Interviewer: What surface of the target does the binder cover?

Designer: A patch of nucleoside diphosphate kinase where exposed aromatic and aliphatic side chains sit among charged residues and neighbouring loops. All structures and outcomes here are computed, so real binding may differ.

Interviewer: The target sequence is MEKTFVMVKPDGVQRQLIGEILLRFERKGLQLIGAKLMKVSEETAGEHYKEHNGKPFFGELVDFITSGPVFAMVWEGEDAIAVARQLIGKTNPKEALPGTIRGDFGMFVGKNIIHGSDSPESAAREINLFFKEDELVEDEKLMNQWIY

The starting minibinder, 93 residues long, is QPVHFYSLEALLAASIAKLAELRALVDQYEAVRGPADPYTILLRKRVQDYRDAFGDEEILDIAYNQLRRDVVEVREDLAAARRGLPHQPRKRR

Here is the predicted structure of the unmutated complex.
């Protein structure tokens, strides 16, 4: 089973979309492994965007993610990275299909509600950056016999 | 004020055009201060960093808005350089 990192961004949290997002991911059959409402420190934000350190827009990336609380999550399932991104929808909300989070609730690319990891490498790095081992709860439930 | 676009295609097109503006300003700054000038070197790196950002849709909106501010700043810095004034570095996070 694959794990992915999903994060409701400050705009999504302010718009009170956490519950709706949780519902959609659970209904899809993904398993919640970890979840927390947090204020991202500048140190964590800098590490998250470390590939952009020294670039002219780095400070604004850090300012964005630290501008308010986020809701960080780890989801598990078959092809969870691709499945999560399908639930989220295209980056530009006006181009995202109805039935996706961005298509149903977003209006502008710069306030597009939610982030999902784009690769296994990114997912592993983001999970490790945002969660401690004791904040992740793995259960050997056989939910898969009802989904797959 | 941040500018938000209605489509990624529009955002990318605007980014390409704005980067061309920045490149032209940097060329002019280099003509005044030279290719070895520390700010010229920094600005050339910034041009490349913005170009590299065009392939990352997750950061393009933020990168574009910072690019817009850089164009304004470099235009001012070029005007000061043409008057013989020394460059005063700006603080960034």
């Amino acid at each position: 089973m694959e794990k992915t990192f999903v994060m409701v961004k400050p705009d999504g949290v302010q718009r009170q979309l956490i519950g709706e997002i949780l519902l959609r991911f659970e209904r899809k059959g993904l398993q919640l492994i970890g979840a927390k409402l947090m204020k991202v420190s500048e140190e964590t934000a800098g590490e998250h965007y470390k590939e952009h350190n020294g670039k002219p827009f780095f400070g604004e990336l850090v300012d964005f993610i630290t501008s308010g609380p986020v809701f960080a999550m780890v989801w598990e399932g078959e092809d969870a990275i691709a499945v999560a991104r399908q639930l989220i929808g295209k980056t530009n909300p006006k181009e995202a299909l109805p039935g996706t989070i961005r298509g149903d609730f977003g209006m502008f690319v710069g306030k597009n509600i939610i982030h999902g990891s784009d690769s296994p490498e990114s997912a592993a790095r983001e999970i490790n950056l945002f969660f401690k081992e004791d904040e992740l709860v793995e259960d050997e439930k056989l939910m898969n016999q009802w989904i797959y | 004020q941040p500018v938000h676009f209605y489509s990624l295609e529009a955002l990318l097109a605007a980014s390409i055009a704005k980067l061309a503006e920045l490149r032209a300003l940097v060329d002019q700054y280099e003509a005044v201060r030279g290719p070895a000038d520390p700010y010229t070197i920094l600005l050339r790196k910034r041009v490349q960093d913005y170009r590299d950002a065009f392939g990352d849709e997750e950061i393009l909106d933020i990168a574009y808005n910072q690019l817009r501010r850089d164009v304004v700043e470099v235009r001012e810095d070029l005007a000061a350089a043409r008057r013989g004034l020394p460059h005063q570095p700006r603080k960034r996070r």

Take R92K. The binder's R92, in its tail, hydrogen bonds to the backbone of target P56. Is the variant predicted to bind more strongly?

Designer: No, it appears comparable, so the starting design stays. Lysine makes no lasting contact, which suggests that hydrogen bond contributes little.

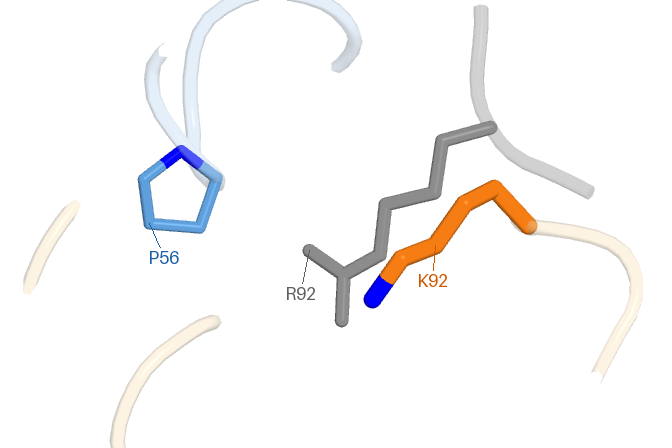
R92K near target P56, with the old side chain gray, the new one orange and target residues blue. These views use one predicted model apiece and draw its polar contacts as dashes; the text counts only contacts that most of the models share.

Interviewer: Binder D56, in a loop, lies near the like charge of target E51. Is D56K predicted to be the better binder?

Designer: No, it is predicted comparable and is not kept. Lysine forms a salt bridge with E51 and rests against target H52, but the contacts don't explain why that brings no gain.

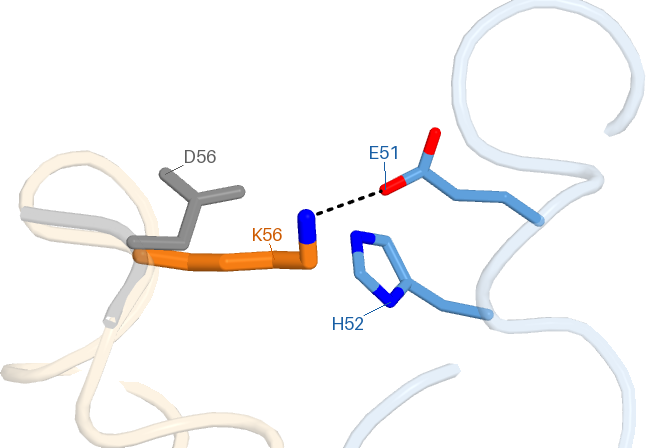
D56K with target E51 and H52.

Interviewer: Y50, in the binder's second helix, lies against target P56 and F57. Does Y50K reduce the predicted affinity?

Designer: Yes, greatly, and the binder can no longer be placed reliably. A flat ring suits proline and phenylalanine, and a flexible, charged lysine probably cannot cover them as well.

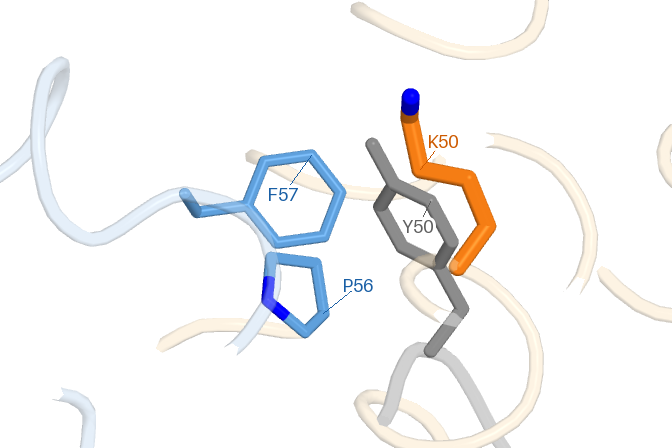
Y50K with target P56 and F57.

Interviewer: Now D49F with I59F. Binder D49, in the second helix, touches target K55 and P56, while I59, in the third, meets target H52, F57 and L61. Is stronger binding predicted?

Designer: No, it appears far weaker, with no dependable binding arrangement. Either ring might crowd the interface, but this design cannot separate their effects.

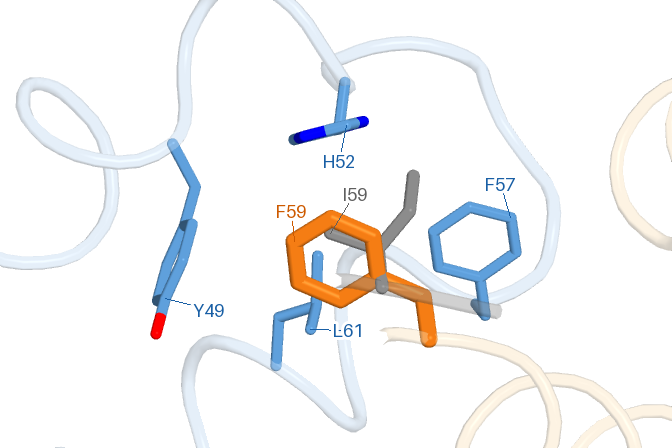
I59F with target Y49, H52, F57 and L61.

Interviewer: Is I59S alone, at that same contact with target H52, F57 and L61, predicted to be a better binder?

Designer: No, it is predicted far worse, and its placement is uncertain. Small, polar serine would probably leave that largely hydrophobic hollow unfilled.

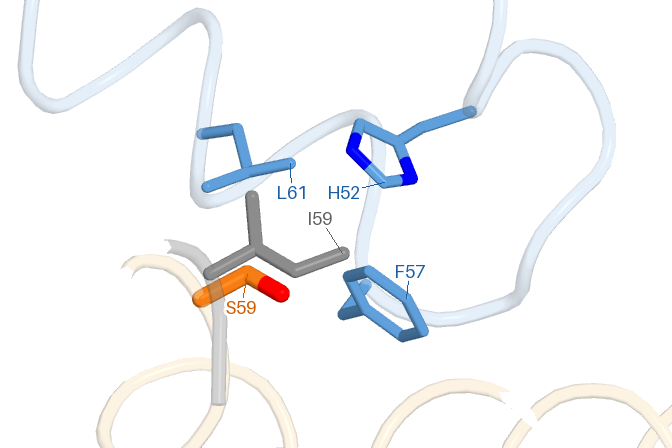
I59S with target H52, F57 and L61.

Interviewer: L8, in the binder's first helix, only grazes target N92, E95 and V109. Does L8F lower the predicted affinity?

Designer: No, it leaves it about as is, and leucine stays. The ring just brushes N92 and V109, so the extra bulk seems to find little to grip. Elsewhere, binder E58 gains a salt bridge with target K9.

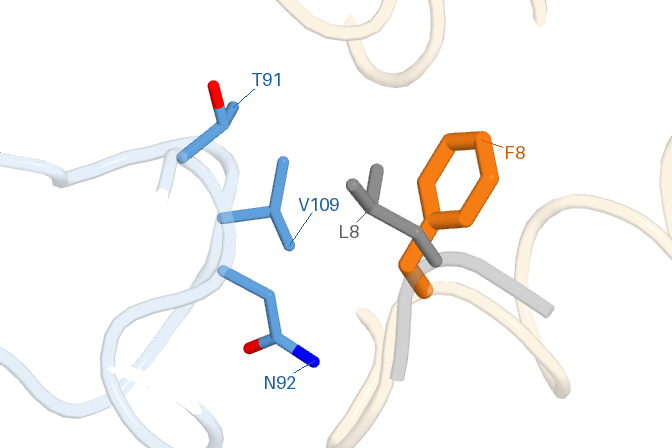
L8F with target T91, N92 and V109.

Interviewer: Binder D61, in the third helix, sits against target G110. Is D61N predicted to bind more tightly?

Designer: No, it appears comparable and is set aside. Asparagine touches both V109 and G110 of the target. It is close to aspartate in shape, so the charge seems dispensable.

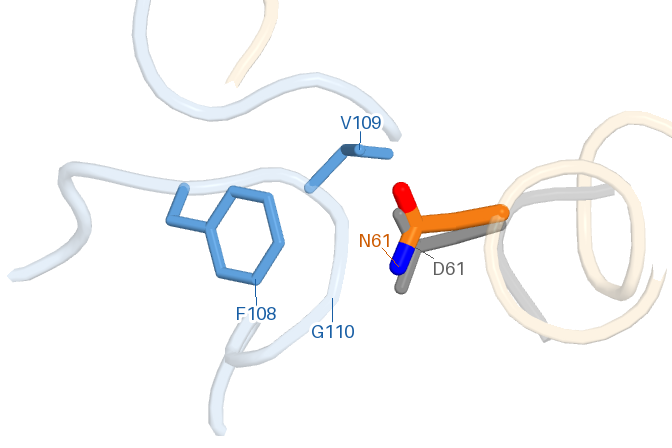
D61N with target F108, V109 and G110.

Interviewer: Binder A53 and A63, in the second and third helices, both touch target F57. Is A53K with A63S predicted to be better?

Designer: No, it is predicted far worse, without a trustworthy bound position. A long charged chain may not fit beside F57, or a hydroxyl may suit the ring poorly. Neither change can be singled out.

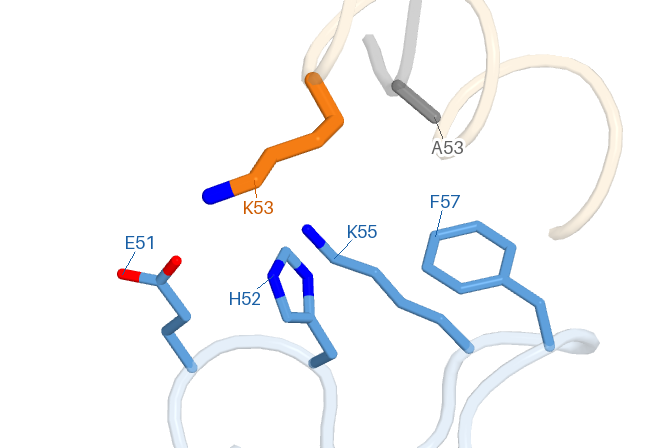
A53K, laid onto the earlier design's pose, with target E51, H52, K55 and F57.

Interviewer: Back to binder D49, against target K55 and P56. Does D49Y reduce the predicted affinity?

Designer: Yes, sharply, and the model cannot settle on a complex. Both designs with an aromatic residue here fare badly, so space may be tight, or the negative charge near K55 may matter.

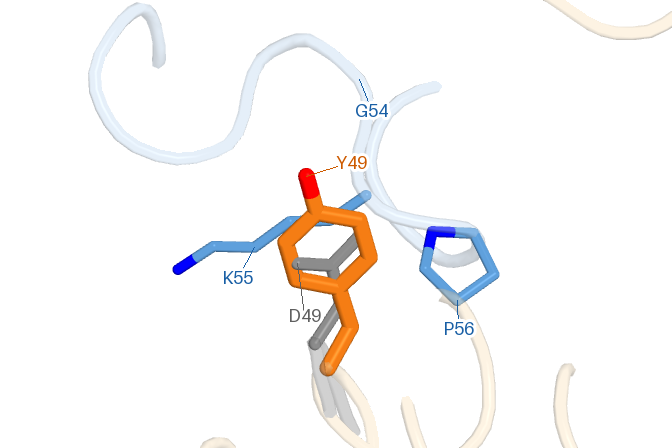
D49Y with target G54, K55 and P56.

Interviewer: Next come D56E and A63V. Binder D56 is near target E51, and A63 touches target F57. Is this variant predicted to bind more strongly?

Designer: Yes, it appears stronger and becomes the best design so far. E56 remains near E51 but reaches a hydrogen bond with target H52, while V63 offers F57 more hydrophobic surface. Binder L8 also gains a backbone hydrogen bond to target E95, and binder D61 meets target F108. Either change, or both, could account for the gain.

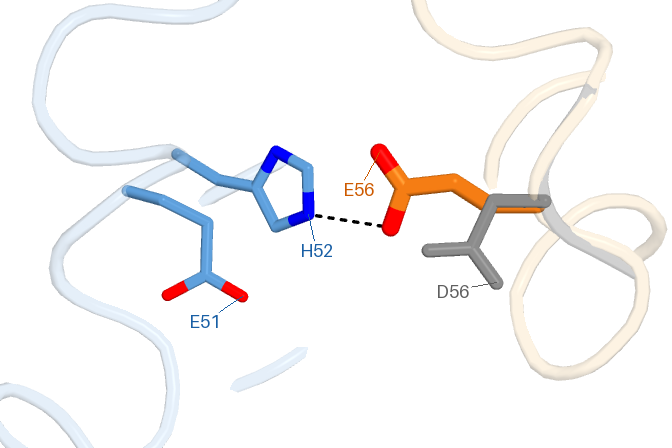
D56E with target E51 and H52.

Interviewer: Binder E57, early in the third helix, touches target T91 and hydrogen bonds to it. Is E57D predicted to improve on the best design so far?

Designer: No, it is predicted comparable, so glutamate stays. The shorter aspartate still touches T91 without the hydrogen bond, which therefore looks expendable.

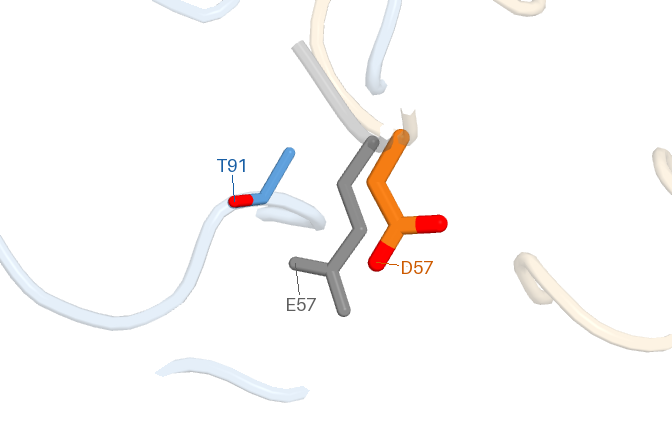
E57D with target T91.

Interviewer: Consider Q66L with R93K. Binder Q66, in the third helix, contacts target P56 and F57. R93, at the tail's end, touches target G59 and forms salt bridges with target E42 and D63. Does the pair reduce the predicted affinity?

Designer: No, it stays about level, and neither is kept. L66 lies against target F57 and E60, while K93 has no persistent partner. Binder Y50, E58 and I59 also lose contacts with target F57, T91 and H52, respectively. The tail's salt bridges may matter little, or leucine may offset their loss.

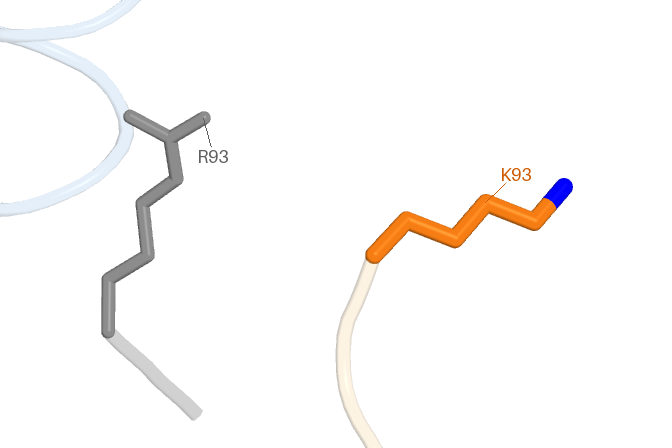
R93K, with the old binder laid onto the new pose and no target residue close enough to draw.

Interviewer: R46, in the binder's second helix, rests on target P56. Is R46Y predicted to bind more strongly?

Designer: Yes, it appears stronger and is now the best design so far. Tyrosine also rests on P56, and its rigid ring plausibly fits proline better than a flexible arginine does. The third helix's contacts shift too: I62 gains target F64, and Q66 and R69 gain target E60, while I59 loses target F57 and D61 loses target F108.

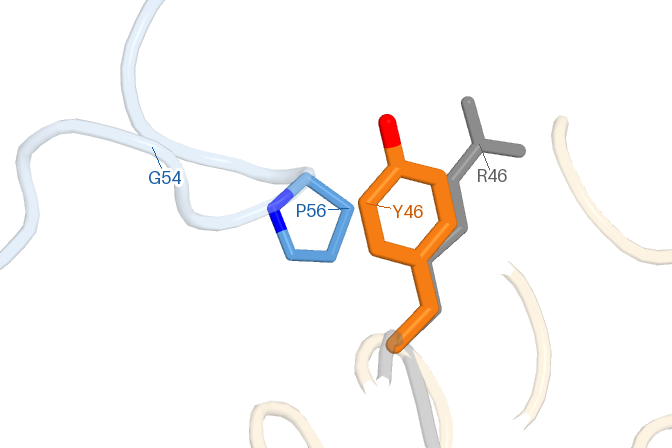
R46Y with target G54 and P56.

Interviewer: What about K45W with R69N? Binder K45, in the second helix, hydrogen bonds to the backbone of target G54. R69, in the third, lies against target E60 in a salt bridge. Is this predicted to be the better binder?

Designer: No, it is predicted worse and is dropped. Neither new residue holds a contact, and binder E58 no longer rests against target T91. The lost polar links are a likely cause, though their shares are unknown.

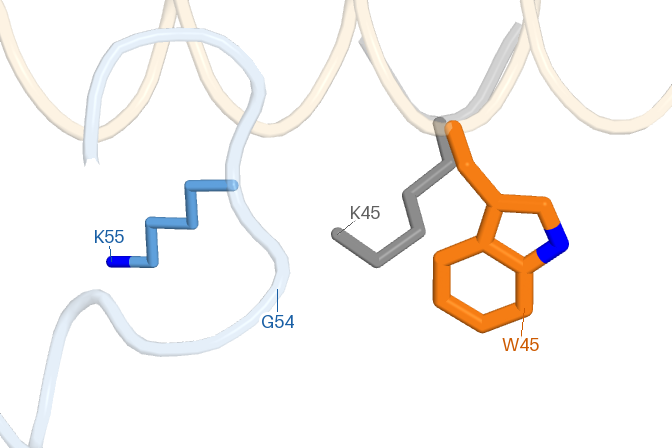
K45W with target G54 and K55.

Interviewer: Binder L8 now touches target N92, and binder D61 touches target G110. Does L8A with D61A reduce the predicted affinity?

Designer: Yes, it does, so both are left out. A8 still meets N92, but A61 only skims target V109 and G110. Binder E9 comes near the like charge of target E95, although binder E58 gains a salt bridge with target K9 and binder R92 touches target P56. Smaller side chains probably cover these loops less well, but either change could be responsible.

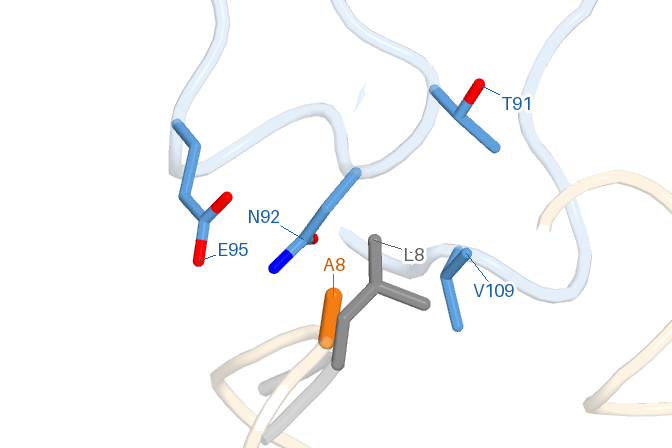
L8A with target T91, N92, E95 and V109.

Interviewer: R23, in the binder's first helix, has no regular contact with the target. Is R23E predicted to bind more strongly?

Designer: Yes, it appears stronger and becomes the best design so far. Glutamate makes no lasting contact either. Binder D61 regains target F108, and binder R69 rests less closely against target E60. The contacts don't explain the gain, which might come from the binder's own fold or overall charge.

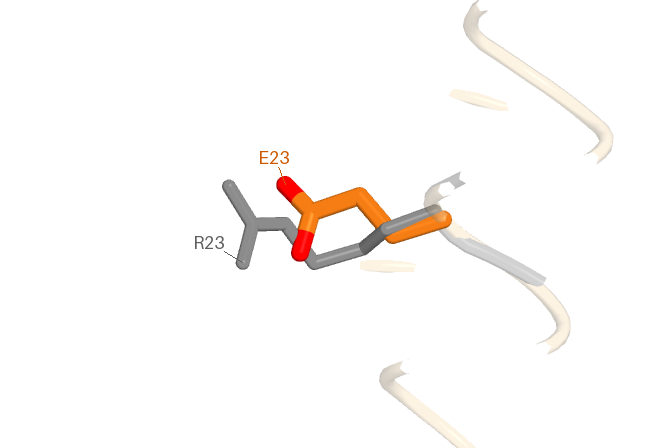
R23E, with no target residue close enough to draw.

Interviewer: P89, in the binder's tail, also lacks a steady partner on the target. Is P89A predicted to be the better binder?

Designer: No, it is predicted comparable, and proline stays. Alanine likewise stays clear, though binder R69 settles against target E60 again. Proline's rigidity seems unimportant here.

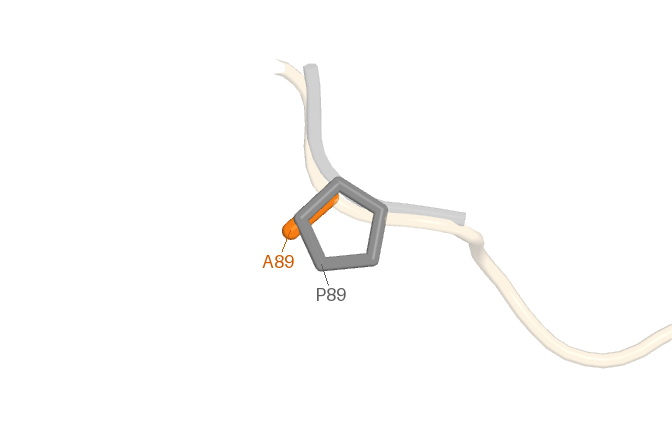
P89A, with no target residue near enough to be shown.

Interviewer: Which design is best overall?

Designer: The one carrying R23E, R46Y, D56E and A63V. It is predicted to bind far better than the start, with a confidently modelled interface. Its sequence is QPVHFYSLEALLAASIAKLAELEALVDQYEAVRGPADPYTILLRKYVQDYRDAFGEEEILDIVYNQLRRDVVEVREDLAAARRGLPHQPRKRR

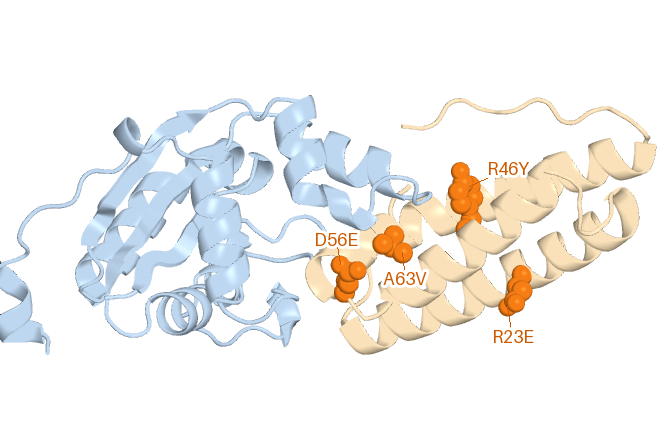
The final complex, with the target pale blue, the binder pale orange and side chains that differ from the start as orange spheres.

Interviewer: What does this target want from a binder?

Designer: The predictions favor close, mostly hydrophobic cover of target P56, F57 and L61. That means tyrosines at binder positions 46 and 50 against P56, isoleucine at 59 by target H52 and L61, and compact nonpolar residues at 53 and 63 beside F57.

Around that core, they favor keeping the binder's D49 by target K55, K45 reaching the backbone of target G54, E56 reaching target H52 and R69 paired with target E60, although the last three rest on paired changes. Glutamate is also favored at binder position 23, away from the interface. The binder's tail appears tolerant.

The predictions argue against lysine at binder position 50, serine at 59 and aromatic rings at 49. They also disfavor combining lysine at 53 with serine at 63, tryptophan at 45 with asparagine at 69, or alanines at 8 and 61.